# Editing a nanobody against a HEAT repeat protein

The starting design was a 119-residue nanobody, modelled against a largely helical surface of a HEAT repeat domain-containing protein from Methanoregulaceae. All structures and binding outcomes described here were computed, not measured.

Target sequence: MNAGLDHPGEGSSYEQWRTASEMEKEGRSAVAVLIHNLHSDDKWDRIAAADALGNIGDRNTTGPLAKLMLDRDHDVRFATAVALGKLGGATAMQALEQASRDSNHYVRLAAEEALSRLKDGLES

Starting nanobody: EVQLLESGGGLVQPGGSLRLSCAASGRTSSIYAMAWFRQAPGKERELVSEITSRGRIRYADSVKGRFTISRDNSKNTLYLQMNSLKPEDTAVYYCNAVSFYRFGYDAYWGQGTLVTVSS

Predicted structure:
């Protein structure tokens, strides 16, 4: 990871990360483009889009993000679990419960943290 | 960057006890979770126990009731108290730490400490 750029990837990933961050500031108007980017062949596009969608907070994007938990790349699944935890809701919790059994340890940890935070909010 | 140094391994008889330590140094304030993994000869590395910064603890089924994980935040040290040791607990035990950040994580590993449960 490149520590000098708020932990973006290598230089090639910086543009995808910067572009998604700018779309995040556009809010709901950027959602369609970000959902399209969840299907990019470049894993950094998928990661950056998931992050931006989670920060935008449009719960209509929970479905597309839940499908992204099936991504072949565990770094994408990690970012998706984090984004689902920010969005919340029944679809997100269901996807996170499945992710808590992910083959990758760190994806499981992210999913369990997200579930814990969402359940704390329900119990209060 | 985080450095992890394990200690406390050794040779012990079945039924005995050992306490493993893992000292963390470097940029330890970003650590979200720490864990113990183990790897027996010819086997895959497996999770033994973990503890998160929020205090959540998990154990592998094979060690529940016998092992206790704990952390001393003032010393940045992770512990594993291993009681009622069995020959199948023989393995190299590795300390693991993970730091979360906006869209990723960094994982750190120690060099390992050997635990041999004799005979």
């Amino acid at each position: 990871m490149n520590a000098g750029l708020d932990h973006p990837g290598e230089g090639s990933s910086y543009e995808q990360w910067r572009t998604a961050s700018e779309m995040e500031k556009e809010g709901r108007s950027a959602v369609a483009v970000l959902i399209h980017n969840l299907h990019s062949d470049d894993k950094w596009d998928r990661i950056a889009a998931a992050d931006a969608l989670g920060n935008i907070g449009d719960r209509n994007t929970t479905g597309p993000l839940a499908k992204l938990m099936l991504d072949r790349d565990h770094d994408v699944r990690f970012a998706t679990a984090v984004a689902l935890g920010k969005l919340g809701g029944a679809t997100a919790m269901q996807a996170l419960e499945q992710a808590s059994r992910d083959s990758n340890h760190y994806v499981r940890l992210a999913a369990e943290e997200a579930l814990s935070r969402l359940k704390d909010g329900l119990e209060s | 960057e985080v450095q992890l140094l394990e200690s406390g391994g050794g040779l012990v008889q079945p039924g005995g006890s050992l306490r493993l330590s893992c000292a963390a140094s470097g940029r330890t304030s970003s650590i979200y979770a720490m864990a113990w993994f183990r790897q027996a000869p010819g086997k895959e590395r497996e999770l033994v126990s973990e503890i998160t910064s929020r205090g959540r603890i998990r154990y592998a089924d094979s060690v529940k009731g016998r092992f206790t994980i704990s952390r001393d935040n003032s010393k940045n040290t992770l512990y594993l108290q291993m009681n009622s040791l069995k020959p199948e607990d023989t393995a190299v035990y590795y300390c693991n730490a993970v730091s979360f950040y906006r869209f990723g994580y960094d994982a750190y590993w120690g060099q390992g400490t050997l635990v041999t449960v004799s005979s």

Residues are numbered sequentially along each chain. The binder's CDR3 laid F100, F103 and Y105 across a hydrophobic stretch that included target W17, I47, F78, Y106 and L109. In CDR2, R54 and R58 reached the target's acidic E112, E113 and D120, while framework F37 and L47 rested against target H105. Each trial edited the best design so far, called the parent sequence, and was compared with it. Edits were carried forward only when the variant ranked higher.

## Trial 1: V98L and R102T

Introduced into CDR3, V98L and R102T were a large setback for predicted binding. V98 had rested against target Y106, and R102 had formed salt bridges with target E24 and D51. The variant could not be placed reliably, so the effects of a bulkier leucine and a lost charge could not be separated.

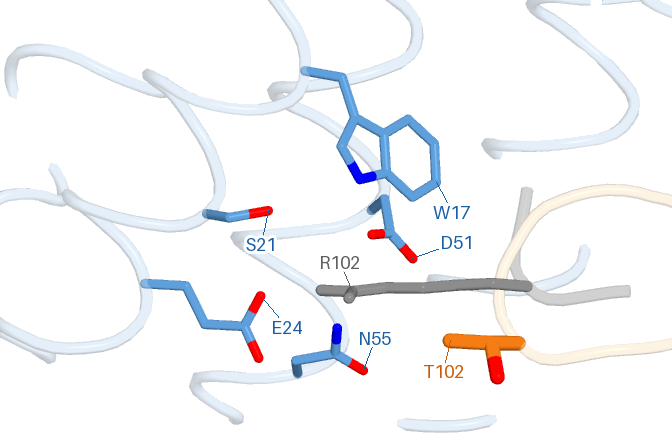
Binder edit R102T, with the old side chain in gray, the new one in orange and target residues, including E24 and D51, in blue. Dashes in these pictures mark polar contacts in a single prediction; only those that persist from model to model count as bonds in the text.

## Trial 2: R54L, R58Y, N96I and Y101R

With R54L and R58Y in CDR2 and N96I and Y101R in CDR3, predicted affinity worsened sharply. No dependable binding mode emerged. The two lost arginines had paired with target E112, E113 and D120, N96 had hydrogen-bonded to target Y106, and Y101 had lain against target H7. Removing positive charge opposite an acidic helix plausibly contributed.

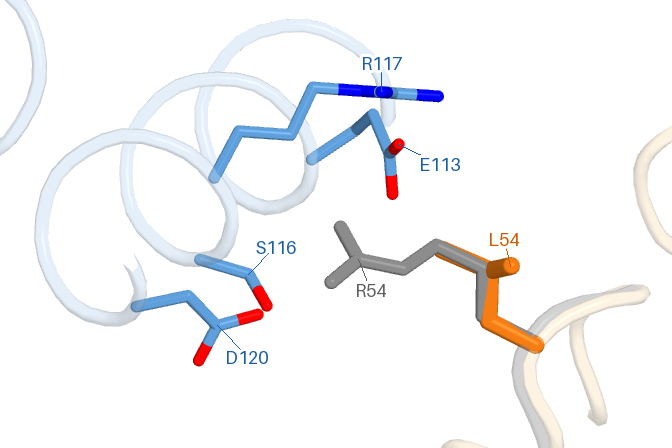
R54L, overlaid on the parent's pose, near target E113, S116, R117 and D120.

## Trial 3: Y32H, E50D, R54T and G104E

Once Y32H, E50D, R54T and G104E were introduced across the three CDRs, the modelled interaction weakened greatly, and its geometry became uncertain. Binder Y32 had contacted target L109 and E113. Threonine could not reproduce the salt bridges of R54, aspartate retained a negative charge that had sat near target E112, and glutamate added another where G104 had grazed target F78.

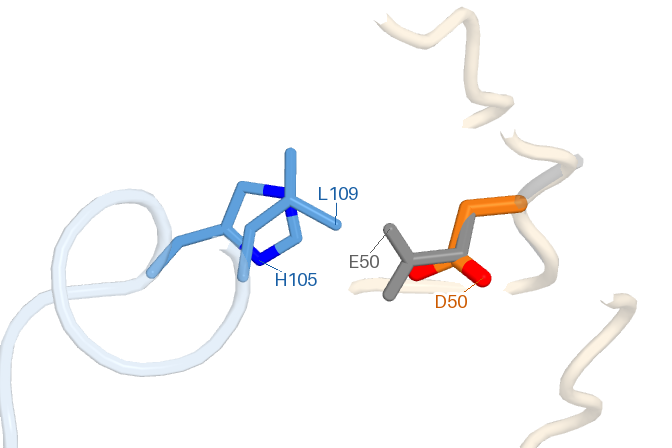
E50D, overlaid on the parent's pose, near target H105 and L109.

## Trial 4: T52P, R54Y, N96G and R102N

Together, T52P and R54Y in CDR2 and N96G and R102N in CDR3 were a major setback for computed binding. They removed two salt-bridging arginines and the side chain hydrogen-bonded to target Y106. T52 had only brushed target L109, but proline may have strained its loop. Without a trustworthy complex, the cause remained open.

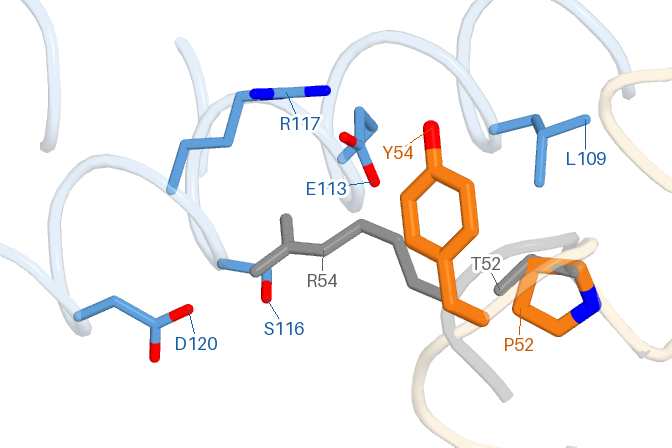
R54Y and T52P, overlaid on the parent's pose, near target L109, E113 and D120.

## Trial 5: R102S and G104R

With R102S and G104R in CDR3, predicted affinity improved, and both edits entered the parent sequence. Serine gave up the salt bridges to target E24 and D51, making only glancing contacts, while R104 reached target H7 and P8. Elsewhere, binder E50 gained a hydrogen bond to target H105 and contact with L109, whereas binder A33 and Y101 lost their packing.

The salt bridges of R102 were therefore dispensable in this setting. The reach of the new arginine may have compensated, although neither edit was tested alone.

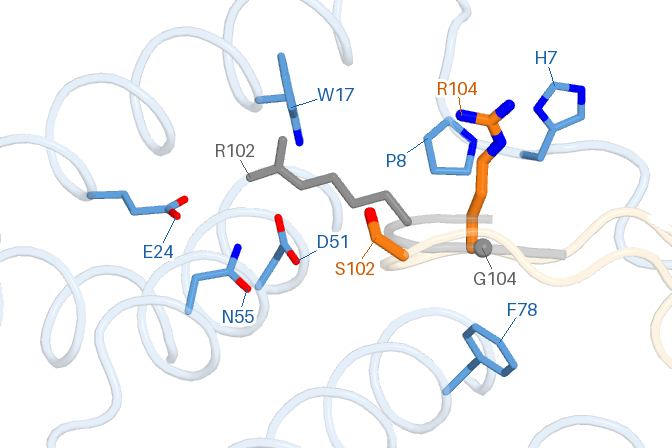
R102S and G104R near target H7, P8, E24 and D51.

## Trial 6: F100V, Y101R, R104G and Y105R

Once CDR3 carried F100V, Y101R, R104G and Y105R, the predicted interaction weakened severely, leaving no convincing placement. F100 had covered target F78, L109 and A110, while binder Y105 had lain against target F78 and Y106 and hydrogen-bonded to H74. A small valine and a charged arginine probably suited this hydrophobic patch poorly, and the newly acquired R104 side chain was also gone.

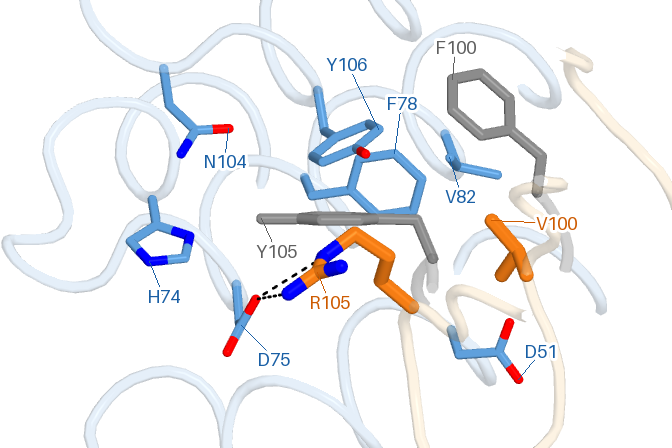
Y105R and F100V near target H74, F78 and Y106.

## Trial 7: R104K and Y105L

Introduced into the same loop, R104K and Y105L were a large setback for expected binding. Lysine left target H7 and P8 and merely skimmed W44. Leucine stayed against target F78 and Y106 but lost the hydrogen bond to H74. The binder also shifted, gaining T52 contacts with target E113 while losing others, including that between binder F100 and target L109. Preserving charge and hydrophobicity was apparently not enough.

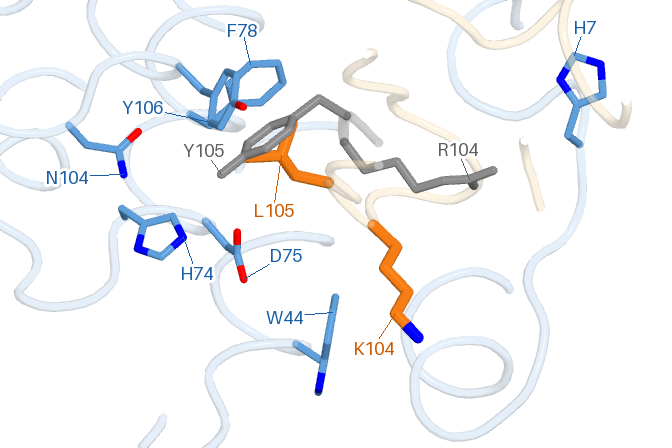
Y105L and R104K near target H7, W44, H74, F78 and Y106.

## Trial 8: Y32N, E50S, S99I and Y101V

With Y32N in CDR1, E50S in CDR2, and S99I and Y101V in CDR3, predicted affinity improved greatly. All four joined the parent sequence. Yet S50 only brushed target H105, and the other three made no persistent contact. The hydrogen bonds from Y32 to target E113 and from E50 to target H105 disappeared, as did the packing of binder L47.

The gains lay in unedited binder residues: A33, R54 and F100 settled against target L109, S116 and E113, respectively. Removing the charge of E50 near an acidic helix may have eased repulsion, but the contacts did not single out any edit.

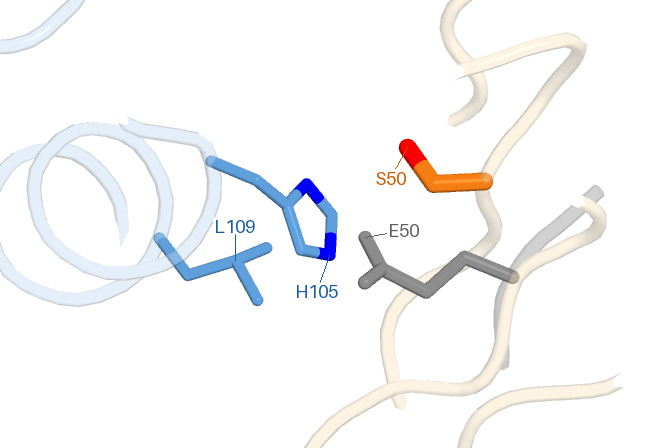
E50S near target H105 and L109.

## Trial 9: F100Y and Y105W

Once F100Y and Y105W were introduced into CDR3, the computed interaction weakened markedly, and no reliable arrangement was found. Both original rings had bordered target F78. An added hydroxyl may have been hard to bury, or the larger tryptophan may have fitted poorly where tyrosine had hydrogen-bonded to target H74.

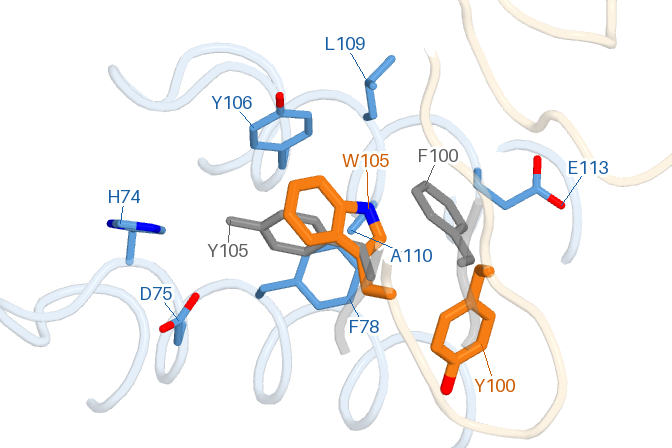
Y105W and F100Y, overlaid on the parent's pose, near target H74, F78, Y106 and L109.

## Trial 10: R56S and R58N

In CDR2, R56S and R58N were a major setback for predicted binding. Position 56 had no lasting contact before or after. R58, however, had formed a salt bridge with target E112 and a hydrogen bond to the backbone of target S100, and the shorter, neutral asparagine kept neither. Binder R54 also lost its packing with target S116 and its salt bridge to D120. These losses suggested that long, positive side chains anchored this loop.

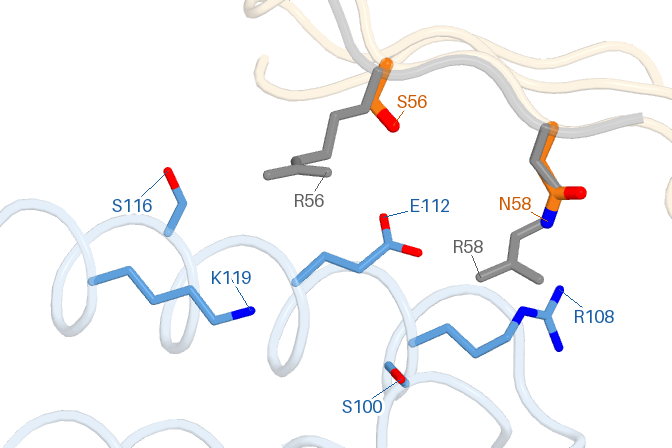
R58N and R56S near target S100, R108, E112 and S116.

## Trial 11: R56Y, N96S, S102A and F103L

With R56Y in CDR2 and N96S, S102A and F103L in CDR3, modelled affinity fell steeply. Y56 gained contact with target E112, but binder R54 lost its salt bridge to target E113, and S96 did not keep the hydrogen bond to target Y106. L103 retained target I47 and D51 while losing W17 and A79, and position 102 gave up only faint contacts. The lost polar bonds and reduced coverage probably outweighed the gains.

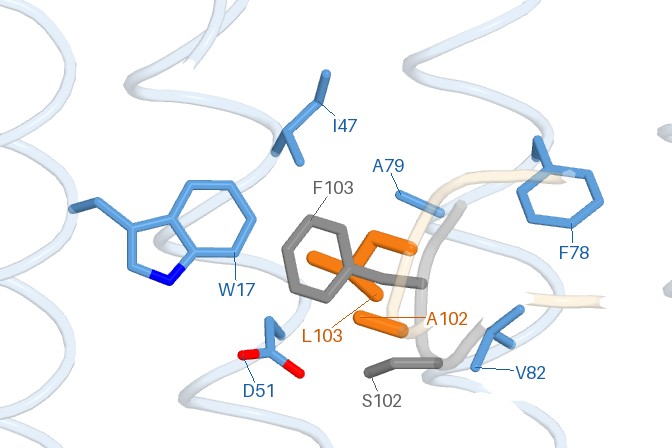
F103L and S102A near target W17, I47, D51 and A79.

## Trial 12: S102I, F103S, R104S and Y105P

Once S102I, F103S, R104S and Y105P were introduced, the predicted interaction weakened drastically, with no credible docking. This stretch of CDR3 lost both aromatic rings and the arginine that, in the parent sequence, hydrogen-bonded to target H7 and leaned on W44. Serines could hardly cover the same surface, and proline may have reshaped the loop.

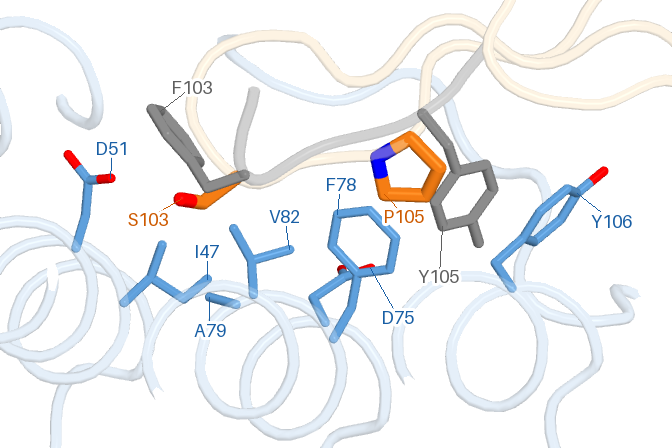
F103S and Y105P near target I47, D51, F78 and Y106.

## Trial 13: A35G and S102I

A35G in CDR1 and S102I in CDR3 were a large setback for modelled binding. Glycine lost a faint contact with target H105, and isoleucine exchanged light contacts with target F78 and V82 for others with W17 and D51. Binder L47 regained target H105, but binder N96 lost its hydrogen bond and F103 left target A79. The local changes explained little, suggesting an indirect effect on CDR3.

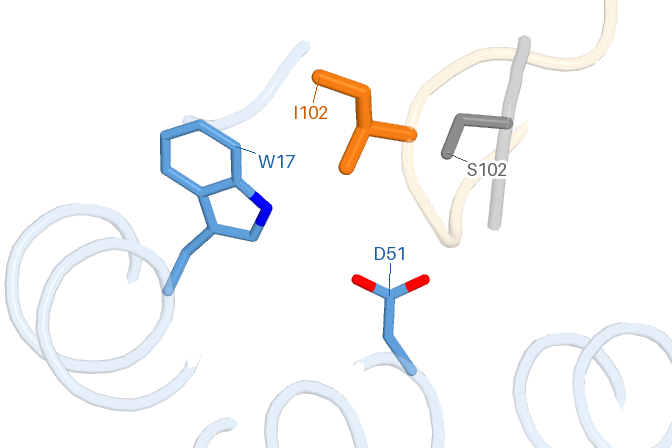
S102I near target W17 and D51.

## Trial 14: F103G and A107S

With F103G and A107S in CDR3, expected affinity worsened greatly, and the binder's position became uncertain. F103 had spanned target W17, I47, D51 and A79, and binder A107 had sat against target Y106. Glycine removed the ring and probably loosened the loop, although the more polar serine may also have contributed.

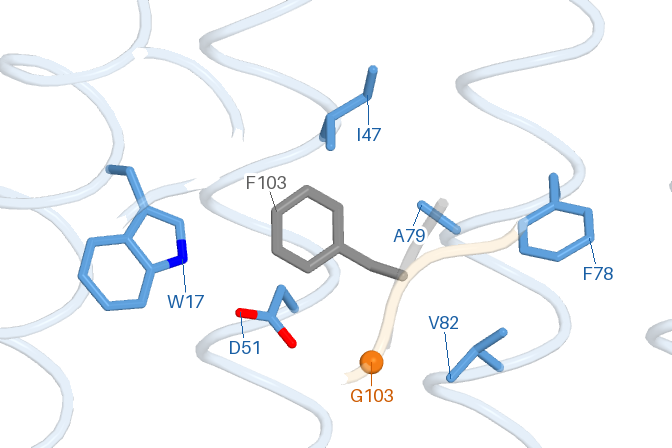
F103G, overlaid on the parent's pose, near target W17, I47, D51 and A79.

## Trial 15: R104V and Y105V

Once CDR3 carried R104V and Y105V, the computed interaction weakened sharply, yielding no well-defined complex. Short, nonpolar valine side chains could not hydrogen-bond to target H7 or H74, and were probably too small to cover target W44, F78 and Y106 as before.

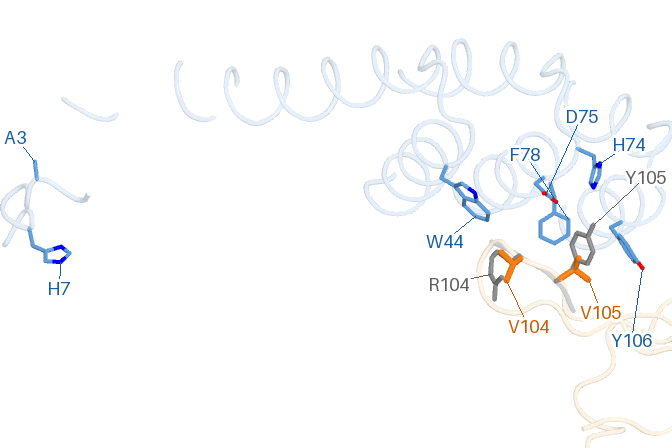
Y105V and R104V near target H7, W44, H74, F78 and Y106.

## The resulting design

The best design came from trial 8 and carried Y32N, E50S, S99I, Y101V, R102S and G104R. Its predicted binding was far better than that of the starting design, and its interface was modelled with confidence.

Final nanobody: EVQLLESGGGLVQPGGSLRLSCAASGRTSSINAMAWFRQAPGKERELVSSITSRGRIRYADSVKGRFTISRDNSKNTLYLQMNSLKPEDTAVYYCNAVIFVSFRYDAYWGQGTLVTVSS

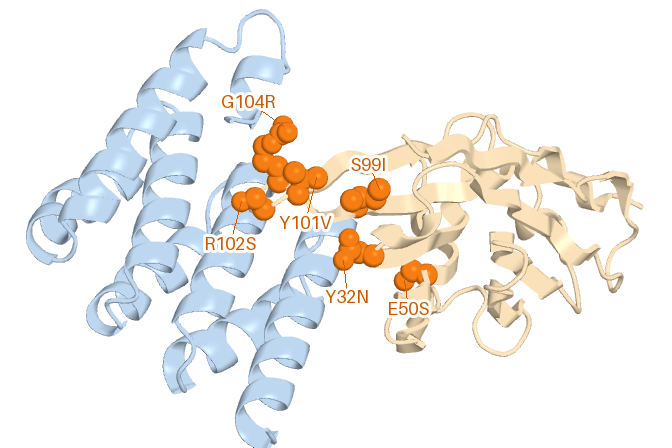
The final complex, with the target in pale blue, the binder in pale orange and side chains that differ from the start as orange spheres.

## What the predictions favored

The predictions favored an aromatic core in CDR3: F100 against target F78, L109 and A110, F103 against target W17, I47 and A79, and Y105 against target F78 and Y106, with a hydrogen bond to H74. Binder N96, V98 and A107 surrounded target Y106, framework F37 met target H105, and an arginine at binder position 104 reached target H7 and W44. In CDR2, arginines at 54 and 58 suited the target's acidic E112, E113 and D120. Small, neutral serines at binder positions 50 and 102 accompanied the gains.

Because every trial combined edits, these individual preferences remain inferences. Within that limit, the predictions argued against removing the CDR2 arginines, giving up the hydrogen bond of N96, or replacing binder F100, F103 or Y105, even with similar side chains.